What Makes a Nanobody Fit an Acyl Carrier Protein: A Walk Through One Design Campaign

Our target today is the acyl carrier protein from *Azospirillum*, and this is the stretch we work with: MDKSMERENVSTLLLEVMQSVFFDPGITIDDETVAEDVNGWDSLSHVRLLLAIEKKFSITIGPLEADRLKNVGELIDLIQKKMAG

Our binder is a nanobody, numbered straight along the chain, and it starts out as: EVQLVESGGGLVQTGDSLRLSCAASGSSLSLMNPAWFRQAPGKQRELVARVANSGRISYADFAKVRFTISRDTAKQTVYLQMSSLRPEDTAVYYCAVTLGVTKYWGQGTQVTVSS

Structure prediction before any mutation:
């Protein structure tokens, strides 16, 4: 129960970060979302997004970890994992 | 409150086509990421098709050739056109939409494909 609430909170905060980085308050995300699904998500804004995530969640995401991510669902899981330990 | 009502399921024969519909209310479909999922008995619910914010459409491998997702935002309706149906397509099909981070589900519609 607590894990699902924490993941929901991570998703909500990630959405806020994405809306700010991409200047689009209408963004909707789910676990299957990939960069091609989000207008304005390119290689430059990807770097900006990762930095904003690190700041928002007070975590560090290595470049190899970031390169392995297939979708937003995996990004949420990684953030959740990093915050836990 | 977002509500989804599916229709169009039923019993069909192998090789038949079937069109599922999902009527959305409570918010504009243009703001949502609609999708179809299915769950066969004893199996996990699996994605069939979805439409992203950008308009990009994604299909599961089994659906790429035989199924088409579409939407009509003026009618607030999501469709799944299924063709060349096989017995392994037998499942409860669920309409789902995501608005922001929240996912909403319909009740599901049964599709049964006889051999």
């Amino acid at each position: 129960m607590d894990k699902s609430m924490e993941r929901e909170n991570v998703s909500t905060l990630l959405l806020e970060v994405m809306q700010s980085v991409f200047f689009d308050p209408g963004i909707t995300i789910d676990d299957e979302t990939v960069a091609e699904d989000v207008n304005g998500w390119d290689s430059l804004s990807h770097v900006r997004l990762l930095l904003a995530i690190e700041k928002k969640f007070s975590i560090t995401i290595g470049p190899l970890e970031a390169d392995r991510l297939k979708n937003v669902g995996e990004l949420i899981d990684l953030i959740q994992k990093k915050m836990a330990g | 409150e977002v509500q989804l009502v599916e229709s169009g399921g039923g019993l069909v024969q192998t090789g038949d086509s079937l069109r599922l519909s999902c009527a959305a209310s409570g918010s504009s479909l243009s703001l949502m990421n609609p999708a179809w999922f299915r769950q066969a008995p004893g199996k996990q619910r699996e994605l069939v098709a979805r439409v992203a914010n950008s308009g990009r459409i994604s299909y599961a491998d089994f659906a790429k050739v035989r199924f088409t997702i579409s939407r009509d935002t003026a009618k607030q309706t999501v469709y799944l056109q299924m063709s060349s149906l096989r017995p392994e397509d037998t499942a409860v099909y669920y309409c789902a939409v995501t608005l922001g981070v929240t996912k909403y589900w319909g009740q599901g519609t049964q599709v049964t494909v006889s051999s």

Nothing here has been measured in a lab: the structures are computed, and each call on whether a mutation helps or hurts rests on how a structure prediction model scores the interface.

Let's begin in CDR3, the third binding loop, with a single mutation, V101→T. The interaction between the target and the V101→T variant is predicted to suffer. In the starting design, V101 rests against S11, T12, L15 and I29 of the target, a mixed patch of helix and loop. With T101, the model no longer settles on a placement it trusts, so there are no new contacts to read. A likely reason is that threonine is more polar than valine and gives up some greasy contact with L15 and I29. The starting design remains the working design.

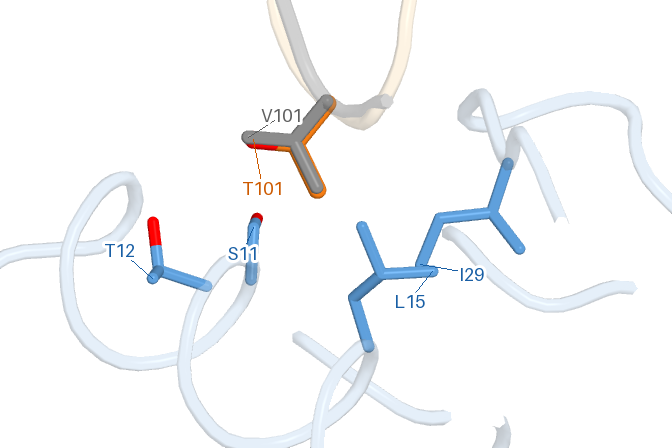
Close-up of V101→T, with the old side chain in gray, the new one in orange, and target residues S11, T12, L15 and I29 in blue. The close-ups each come from a single predicted structure, whose polar contacts are dashed; a bond that most other predictions lack is treated as absent in the text.

The next candidate moves to CDR2 and carries R56→L. On the matter of R56→L, binding is predicted to suffer badly. In the working design, R56 lies along the target's E36 and forms a salt bridge with D37, both on a helix. Leucine is greasy and uncharged, so it cannot make that salt bridge, and the model finds no reliable pose for the variant. The inference is simple: an acidic pair is a poor place for a purely greasy side chain. We keep R56.

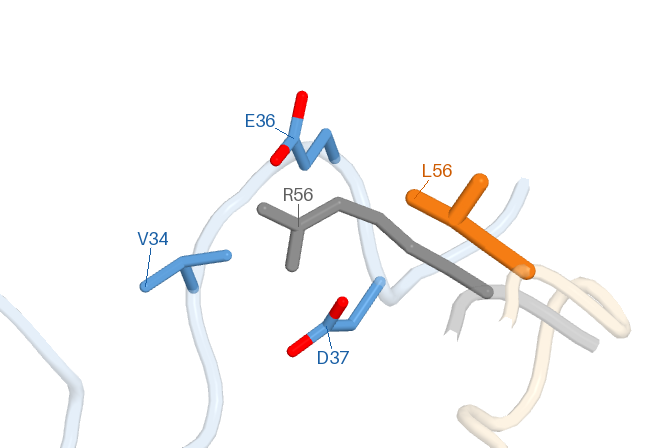
Close-up of R56→L with target residues V34, E36 and D37.

Now three mutations at once, one in each binding loop: N33→S/N53→H/G100→V. Binding to the target after N33→S/N53→H/G100→V: much reduced, tentatively, as the model sees it. Before the change, the side chain of N33 hydrogen-bonds to the backbone of the target's T28, and N53 sits against that same residue. G100 uses its own backbone to hydrogen-bond with T28 and I29. The variant has no trustworthy pose, so we can't say which of these contacts fails first. The three changes came together, and none can be singled out for blame. The working design stands.

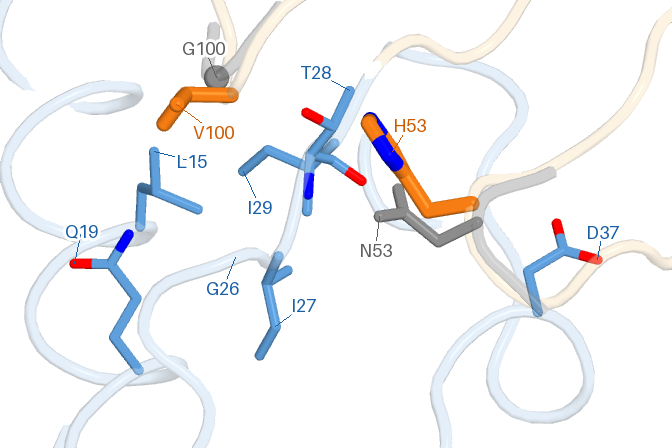
Close-up of G100→V and N53→H, laid onto the earlier design's pose, with target residues L15, Q19, G26, I27, T28, I29 and D37.

Back to CDR3, near its end, for K103→R. The interaction between the target and the K103→R variant is predicted to benefit. The lysine has only slight contact with the target's E32. The arginine rests against D30 and forms salt bridges with both D30 and E32, two acidic residues in a target loop. R50, over in CDR2, loses a hydrogen bond to T33 along the way, but the overall call is still favorable. Both side chains are positively charged, so charge alone doesn't separate them; arginine's larger charged group probably engages the acidic pair better. K103→R is carried forward, and the working design now has R103.

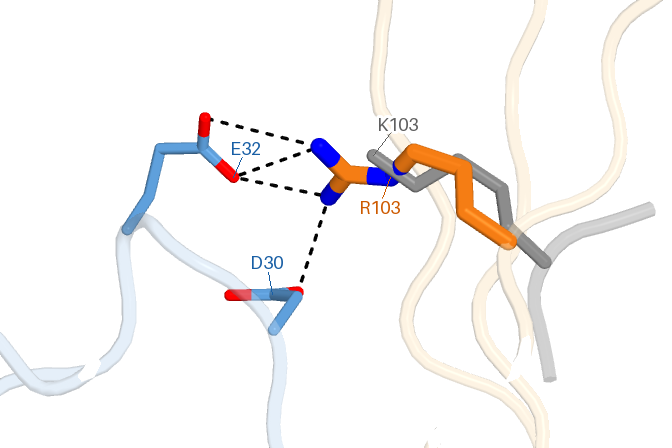
Close-up of K103→R with target residues D30 and E32.

The next candidate combines R56→Y/T98→Y/T102→S, one change in CDR2 and two in CDR3. On the matter of R56→Y/T98→Y/T102→S, binding is predicted to suffer badly. R56 holds its salt bridge with the target's D37, T98 is a small residue nestled against T28 and D30, and T102 has only a passing contact with E8. With all three replaced, the model has no placement it believes in. Losing the positive charge at 56 is a plausible contributor, and so is the bulk of tyrosine at 98, but this candidate can't tell them apart. The working design is unchanged.

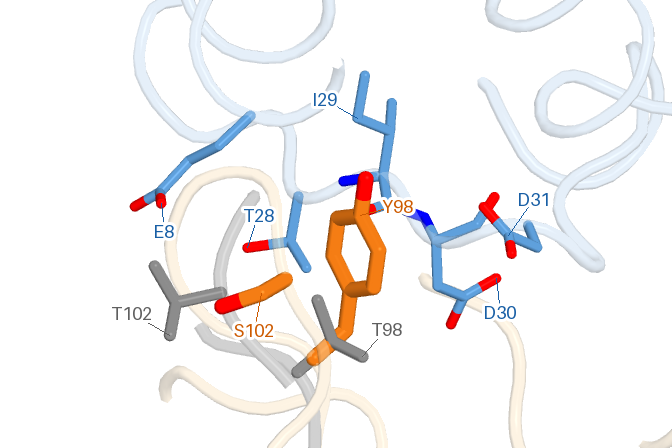
Close-up of T98→Y and T102→S, laid onto the earlier design's pose, with target residues E8, T28, I29, D30 and D31.

We return to position 100 with a single mutation, G100→D. Binding to the target after G100→D: reduced, tentatively, in the prediction. This one is instructive, because the pose survives. D100 keeps the backbone hydrogen bonds to T28 and I29, and its side chain even gains contact with L15 on the target's helix. Elsewhere, N33 loses a hydrogen bond to D30. So why is it worse? One inference is charge: this face of the target is rich in acidic residues, and aspartate adds another negative charge close by. G100 stays.

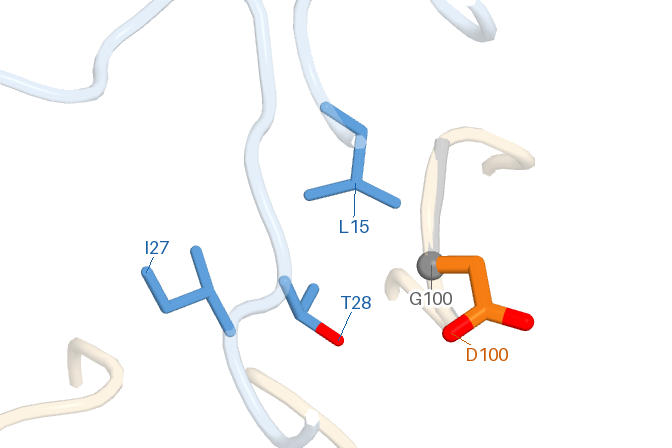
Close-up of G100→D with target residues L15, I27 and T28.

At position 56 in CDR2 we now try histidine: R56→H. The interaction between the target and the R56→H variant is predicted to benefit. H56 still lies against the target's E36, and it trades the salt bridge with D37 for a hydrogen bond to the same residue. Two contacts also appear elsewhere: the side chain of N53 hydrogen-bonds to the backbone of G26, and T98 hydrogen-bonds to D30. Histidine is smaller than arginine but still polar, so it can plausibly satisfy D37 while the rest of the interface settles in. The mutation is kept, and the working design now carries H56 and R103.

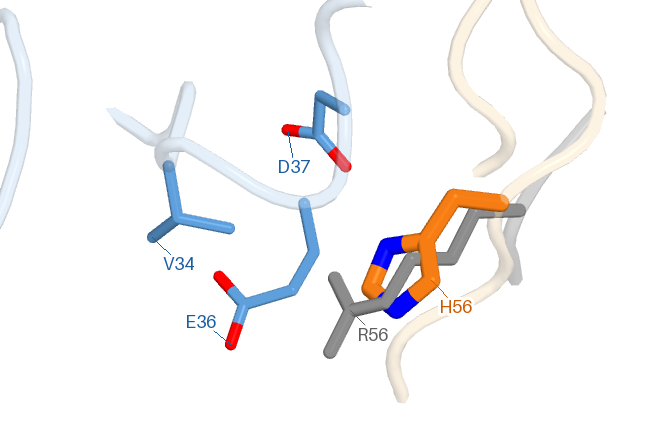
Close-up of R56→H with target residues V34, E36 and D37.

Position 101 gets a second look, this time with V101→N. On the matter of V101→N, binding is predicted to improve. The valine made only nonpolar contact with S11, T12, L15 and I29. The asparagine hydrogen-bonds to both S11 and T12 on the target's helix and still touches L15. The price is the hydrogen bond between N33 and D30, which goes missing again. Asparagine's polar amide likely suits the two hydroxyl-bearing residues. Polarity alone can't be the whole story, though, because threonine is polar too and does worse here than valine. N101 joins the working design.

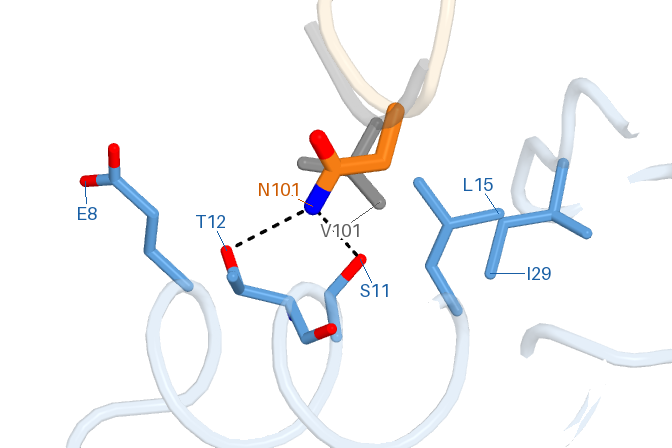
Close-up of V101→N with target residues E8, S11, T12, L15 and I29.

Another triple follows: R50→L/N53→H/N101→I, two changes in CDR2 and one in CDR3. Binding to the target after R50→L/N53→H/N101→I: much reduced, tentatively, by the model's reckoning. R50 forms salt bridges with the target's D30 and D37 and lies against E32. N53 holds its hydrogen bond to the backbone of G26, and N101 has its pair of hydrogen bonds to S11 and T12. The variant yields no dependable pose. Removing a positive charge from among three acidic residues is a reasonable suspect, but the changes aren't separated, so that remains a guess. We stay with the working design.

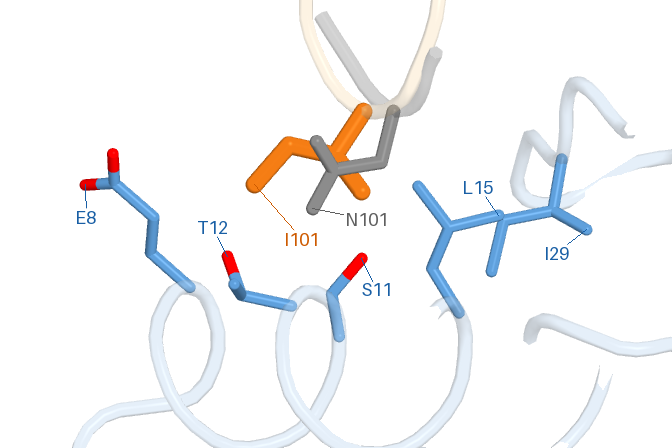
Close-up of N101→I, laid onto the earlier design's pose, with target residues E8, S11, T12, L15 and I29.

Staying at 101, we try a long, charged side chain: N101→R. The interaction between the target and the N101→R variant is predicted to suffer badly. On paper, this looks appealing. R101 forms a salt bridge with the target's E8, hydrogen-bonds to T12 and rests against E8, S11 and T12. What it gives up is the hydrogen bond to S11 and the contact with L15. Those losses seem modest beside a new salt bridge, and the contacts don't really explain so large a drop. It's a useful warning that gaining a salt bridge doesn't guarantee a better prediction. N101 stays.

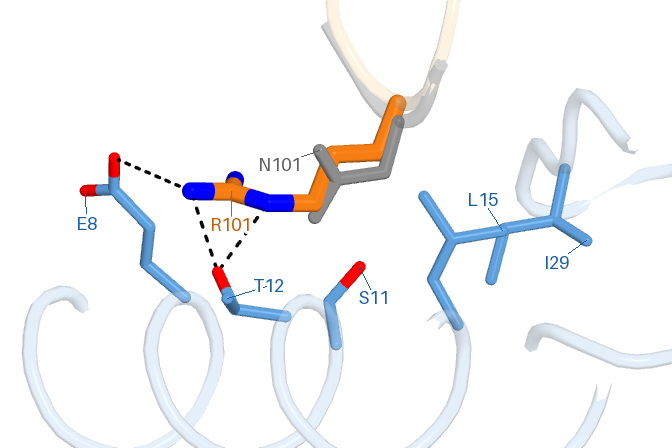
Close-up of N101→R with target residues E8, S11, T12, L15 and I29.

The next candidate takes one mutation in each loop: P34→S/S54→T/G100→Q. On the matter of P34→S/S54→T/G100→Q, binding is predicted to improve. Position 34, in CDR1, has no steady contact with the target before or after. T54 keeps the side-chain hydrogen bond to the backbone of D37 and adds contact with N39. Q100 keeps the glycine's backbone hydrogen bonds to T28 and I29, while its side chain touches L15 and hydrogen-bonds to Q19 and to the backbone of P25 and I27. N33 also regains its hydrogen bond to D30. Glutamine's long, polar, uncharged side chain looks well matched to these surroundings, but three changes arrived together, so the credit is shared for now. All three go into the working design.

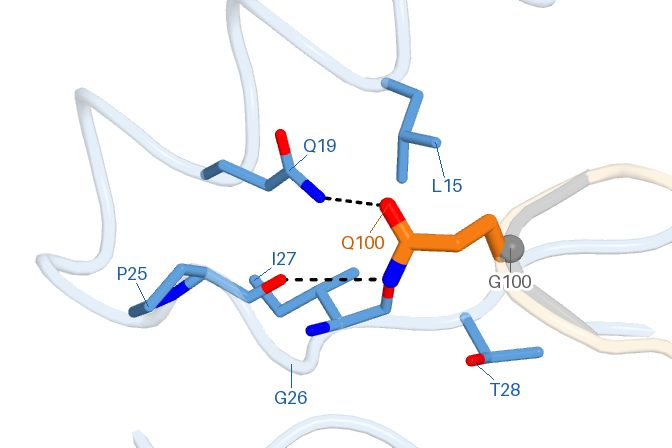
Close-up of G100→Q with target residues L15, Q19, P25, G26, I27 and T28.

In CDR2, we now test an aromatic at position 53: N53→Y. Binding to the target after N53→Y: essentially unchanged, tentatively, according to the model. The asparagine's hydrogen bond to the backbone of G26 disappears, and in its place the tyrosine ring lies against I27 and T28. One kind of contact is exchanged for another, and the likely reading is that the two roughly cancel out. With no clear gain, N53 remains in the working design.

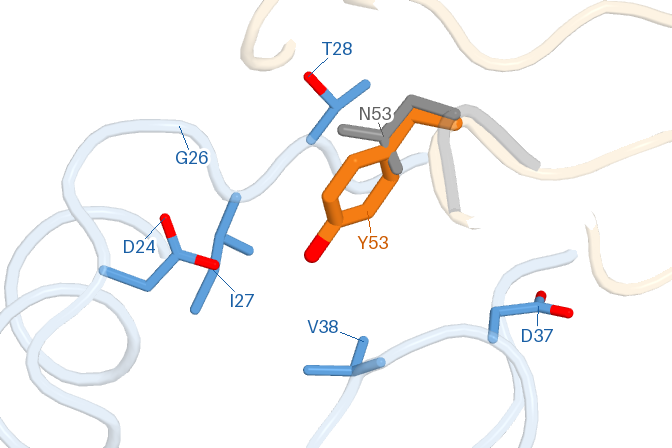
Close-up of N53→Y with target residues D24, G26, I27, T28, D37 and V38.

Position 103 comes up again, with R103→P. The interaction between the target and the R103→P variant is predicted to suffer badly. The arginine's salt bridges to D30 and E32 have no replacement, since proline carries no charge, and the model can't place the variant with confidence. Proline also stiffens the backbone, which might disturb the loop, so the loss of charge may not be the only cause. R103 is retained.

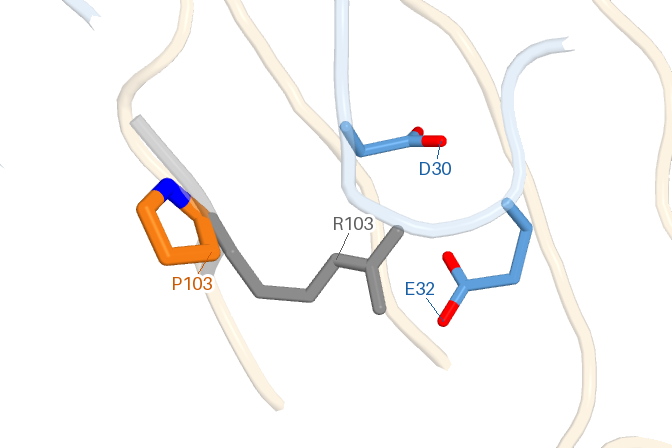
Close-up of R103→P, laid onto the earlier design's pose, with target residues D30 and E32.

Here is a mutation that takes one of our changes back: Q100→G. On the matter of Q100→G, binding is predicted to be more or less unaffected. The contacts of the glutamine side chain with L15, Q19 and the backbone of P25 and I27 all vanish. The backbone hydrogen bonds from position 100 to T28 and I29 stay. The inference is that the backbone matters more here than the side chain. It also tells us that Q100 alone probably doesn't account for the gain of the triple that introduced it. The working design keeps Q100.

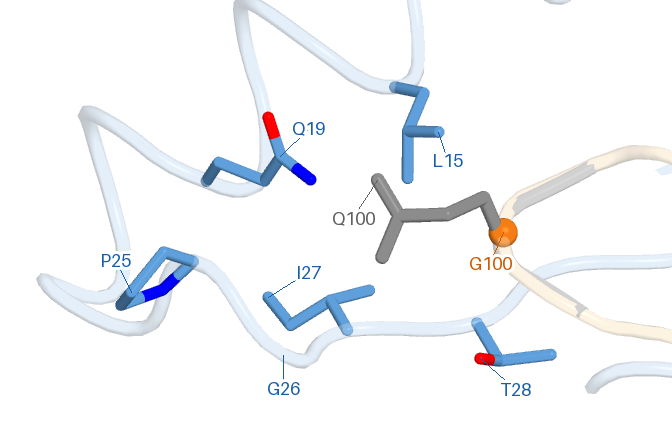
Close-up of Q100→G with target residues L15, Q19, P25, G26, I27 and T28.

A second step back, now in CDR2: H56→R. Binding to the target after H56→R: about the same, tentatively, in the computed ranking. R56 recovers its salt bridge with D37 and touches both E36 and D37, where histidine had a hydrogen bond to D37 and contact with E36. Histidine was favored when it first came in, but in the present surroundings the two look interchangeable. Either can offer D37 a polar partner, which may be what counts. H56 stays in place.

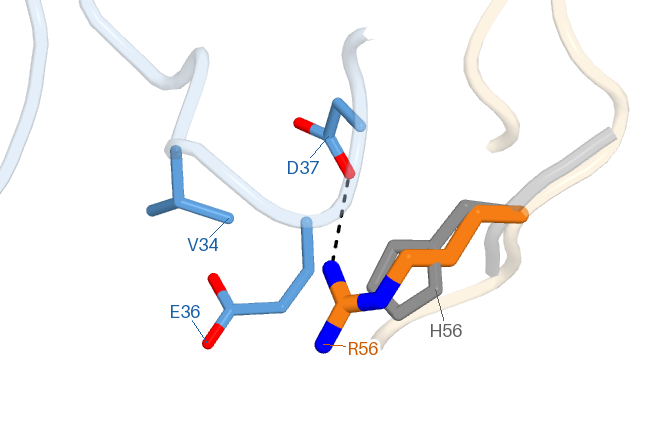
Close-up of H56→R with target residues V34, E36 and D37.

Another triple, spanning CDR2 and CDR3: H56→Y/T98→W/Q100→A. The interaction between the target and the H56→Y/T98→W/Q100→A variant is predicted to suffer badly. H56 loses its place beside E36 and D37, T98 its contacts with T28 and D30, and Q100 its whole network, because no confident placement emerges. Since even glycine is tolerated at 100, losing the glutamine side chain seems an unlikely sole culprit. The much larger tryptophan at 98 is a fair suspect, as is tyrosine at 56, but neither is tested alone. The working design holds.

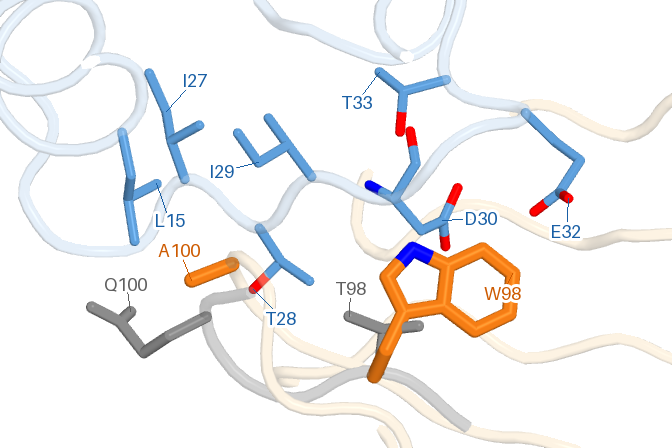
Close-up of Q100→A and T98→W, laid onto the earlier design's pose, with target residues L15, I27, T28, I29, D30, E32 and T33.

Position 103 once more, with the side chain all but removed: R103→G. On the matter of R103→G, binding is predicted to suffer badly. Glycine can offer nothing to D30 and E32 in place of the salt bridges, and the model again has no pose it trusts. Unlike proline, glycine doesn't stiffen the loop, so the loss of the charged side chain looks like the simpler explanation. R103 stays.

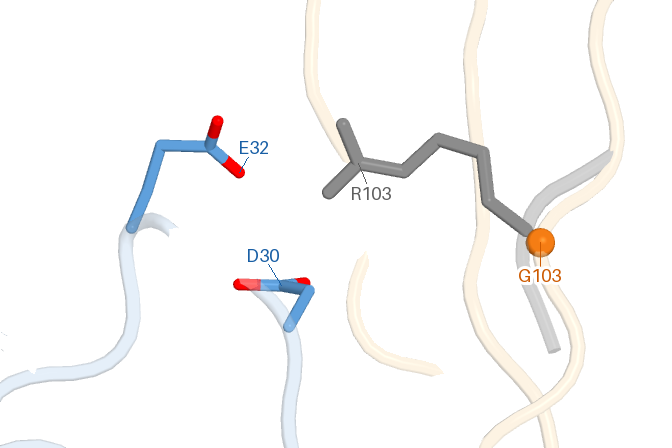
Close-up of R103→G, laid onto the earlier design's pose, with target residues D30 and E32.

And at the same position, a polar but uncharged choice: R103→N. Binding to the target after R103→N: much reduced, tentatively, in the model's view. This time there is a pose to inspect. N103 leaves D30 and E32 and hydrogen-bonds instead to the backbone of Q19. Two other hydrogen bonds go as well, N53 to the backbone of G26 and T98 to D30. Polarity without positive charge seems not to be enough beside this acidic pair. The working design keeps R103.

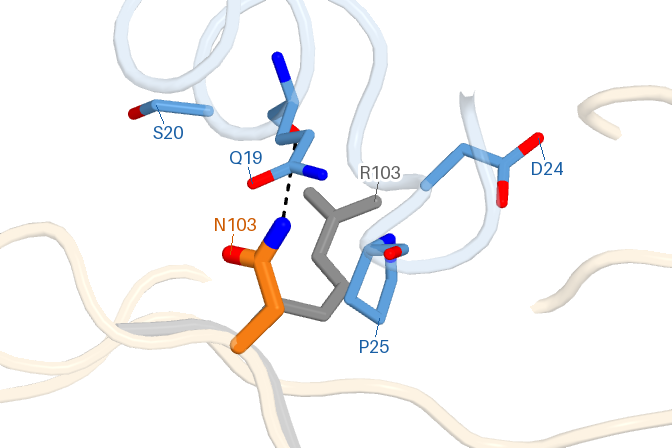
Close-up of R103→N, with the old binder laid onto the new pose, and target residues Q19, S20, D24 and P25.

That was the last candidate, so the working design is our overall best. It differs from the start by P34→S, S54→T, R56→H, G100→Q, V101→N and K103→R, and it is predicted to bind far better than the starting design. Its sequence is: EVQLVESGGGLVQTGDSLRLSCAASGSSLSLMNSAWFRQAPGKQRELVARVANTGHISYADFAKVRFTISRDTAKQTVYLQMSSLRPEDTAVYYCAVTLQNTRYWGQGTQVTVSS

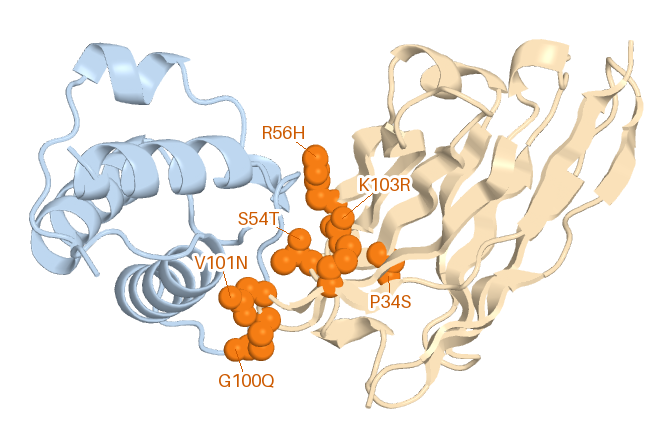
The whole final complex, with the target in pale blue, the binder in pale orange, and the side chains that differ from the start as orange spheres.

So what does this target want from a binder? Above all, the predictions favor positive charge facing its acidic loop. Position 103 is the clearest case: arginine beats lysine, and proline, glycine and asparagine all fall far behind. R50 shares that neighborhood, bridging D30 and D37, and is probably worth keeping, although its only replacement came alongside other changes.

Position 56, next to E36 and D37, favors histidine or arginine. Leucine fails there by itself, and tyrosine appears only in combinations that fail. Position 101 favors asparagine, which is polar, modest in size and able to reach S11 and T12 while touching L15. Threonine and arginine both do worse than the residue they replace, so neither polarity nor a salt bridge is sufficient.

At position 100, protect the backbone hydrogen bonds to T28 and I29. Glutamine and glycine look equivalent there, while aspartate's negative charge is best avoided. Position 53 accepts asparagine or tyrosine; histidine was seen only in failing combinations. At 98, the small threonine is the safe choice, since tyrosine and tryptophan appear only in failing groups, though neither was tested alone. N33 and T54 both hydrogen-bond to the target's backbone and are sensible to keep, but their individual worth remains untested. And whether any of this holds in a test tube is still an open question.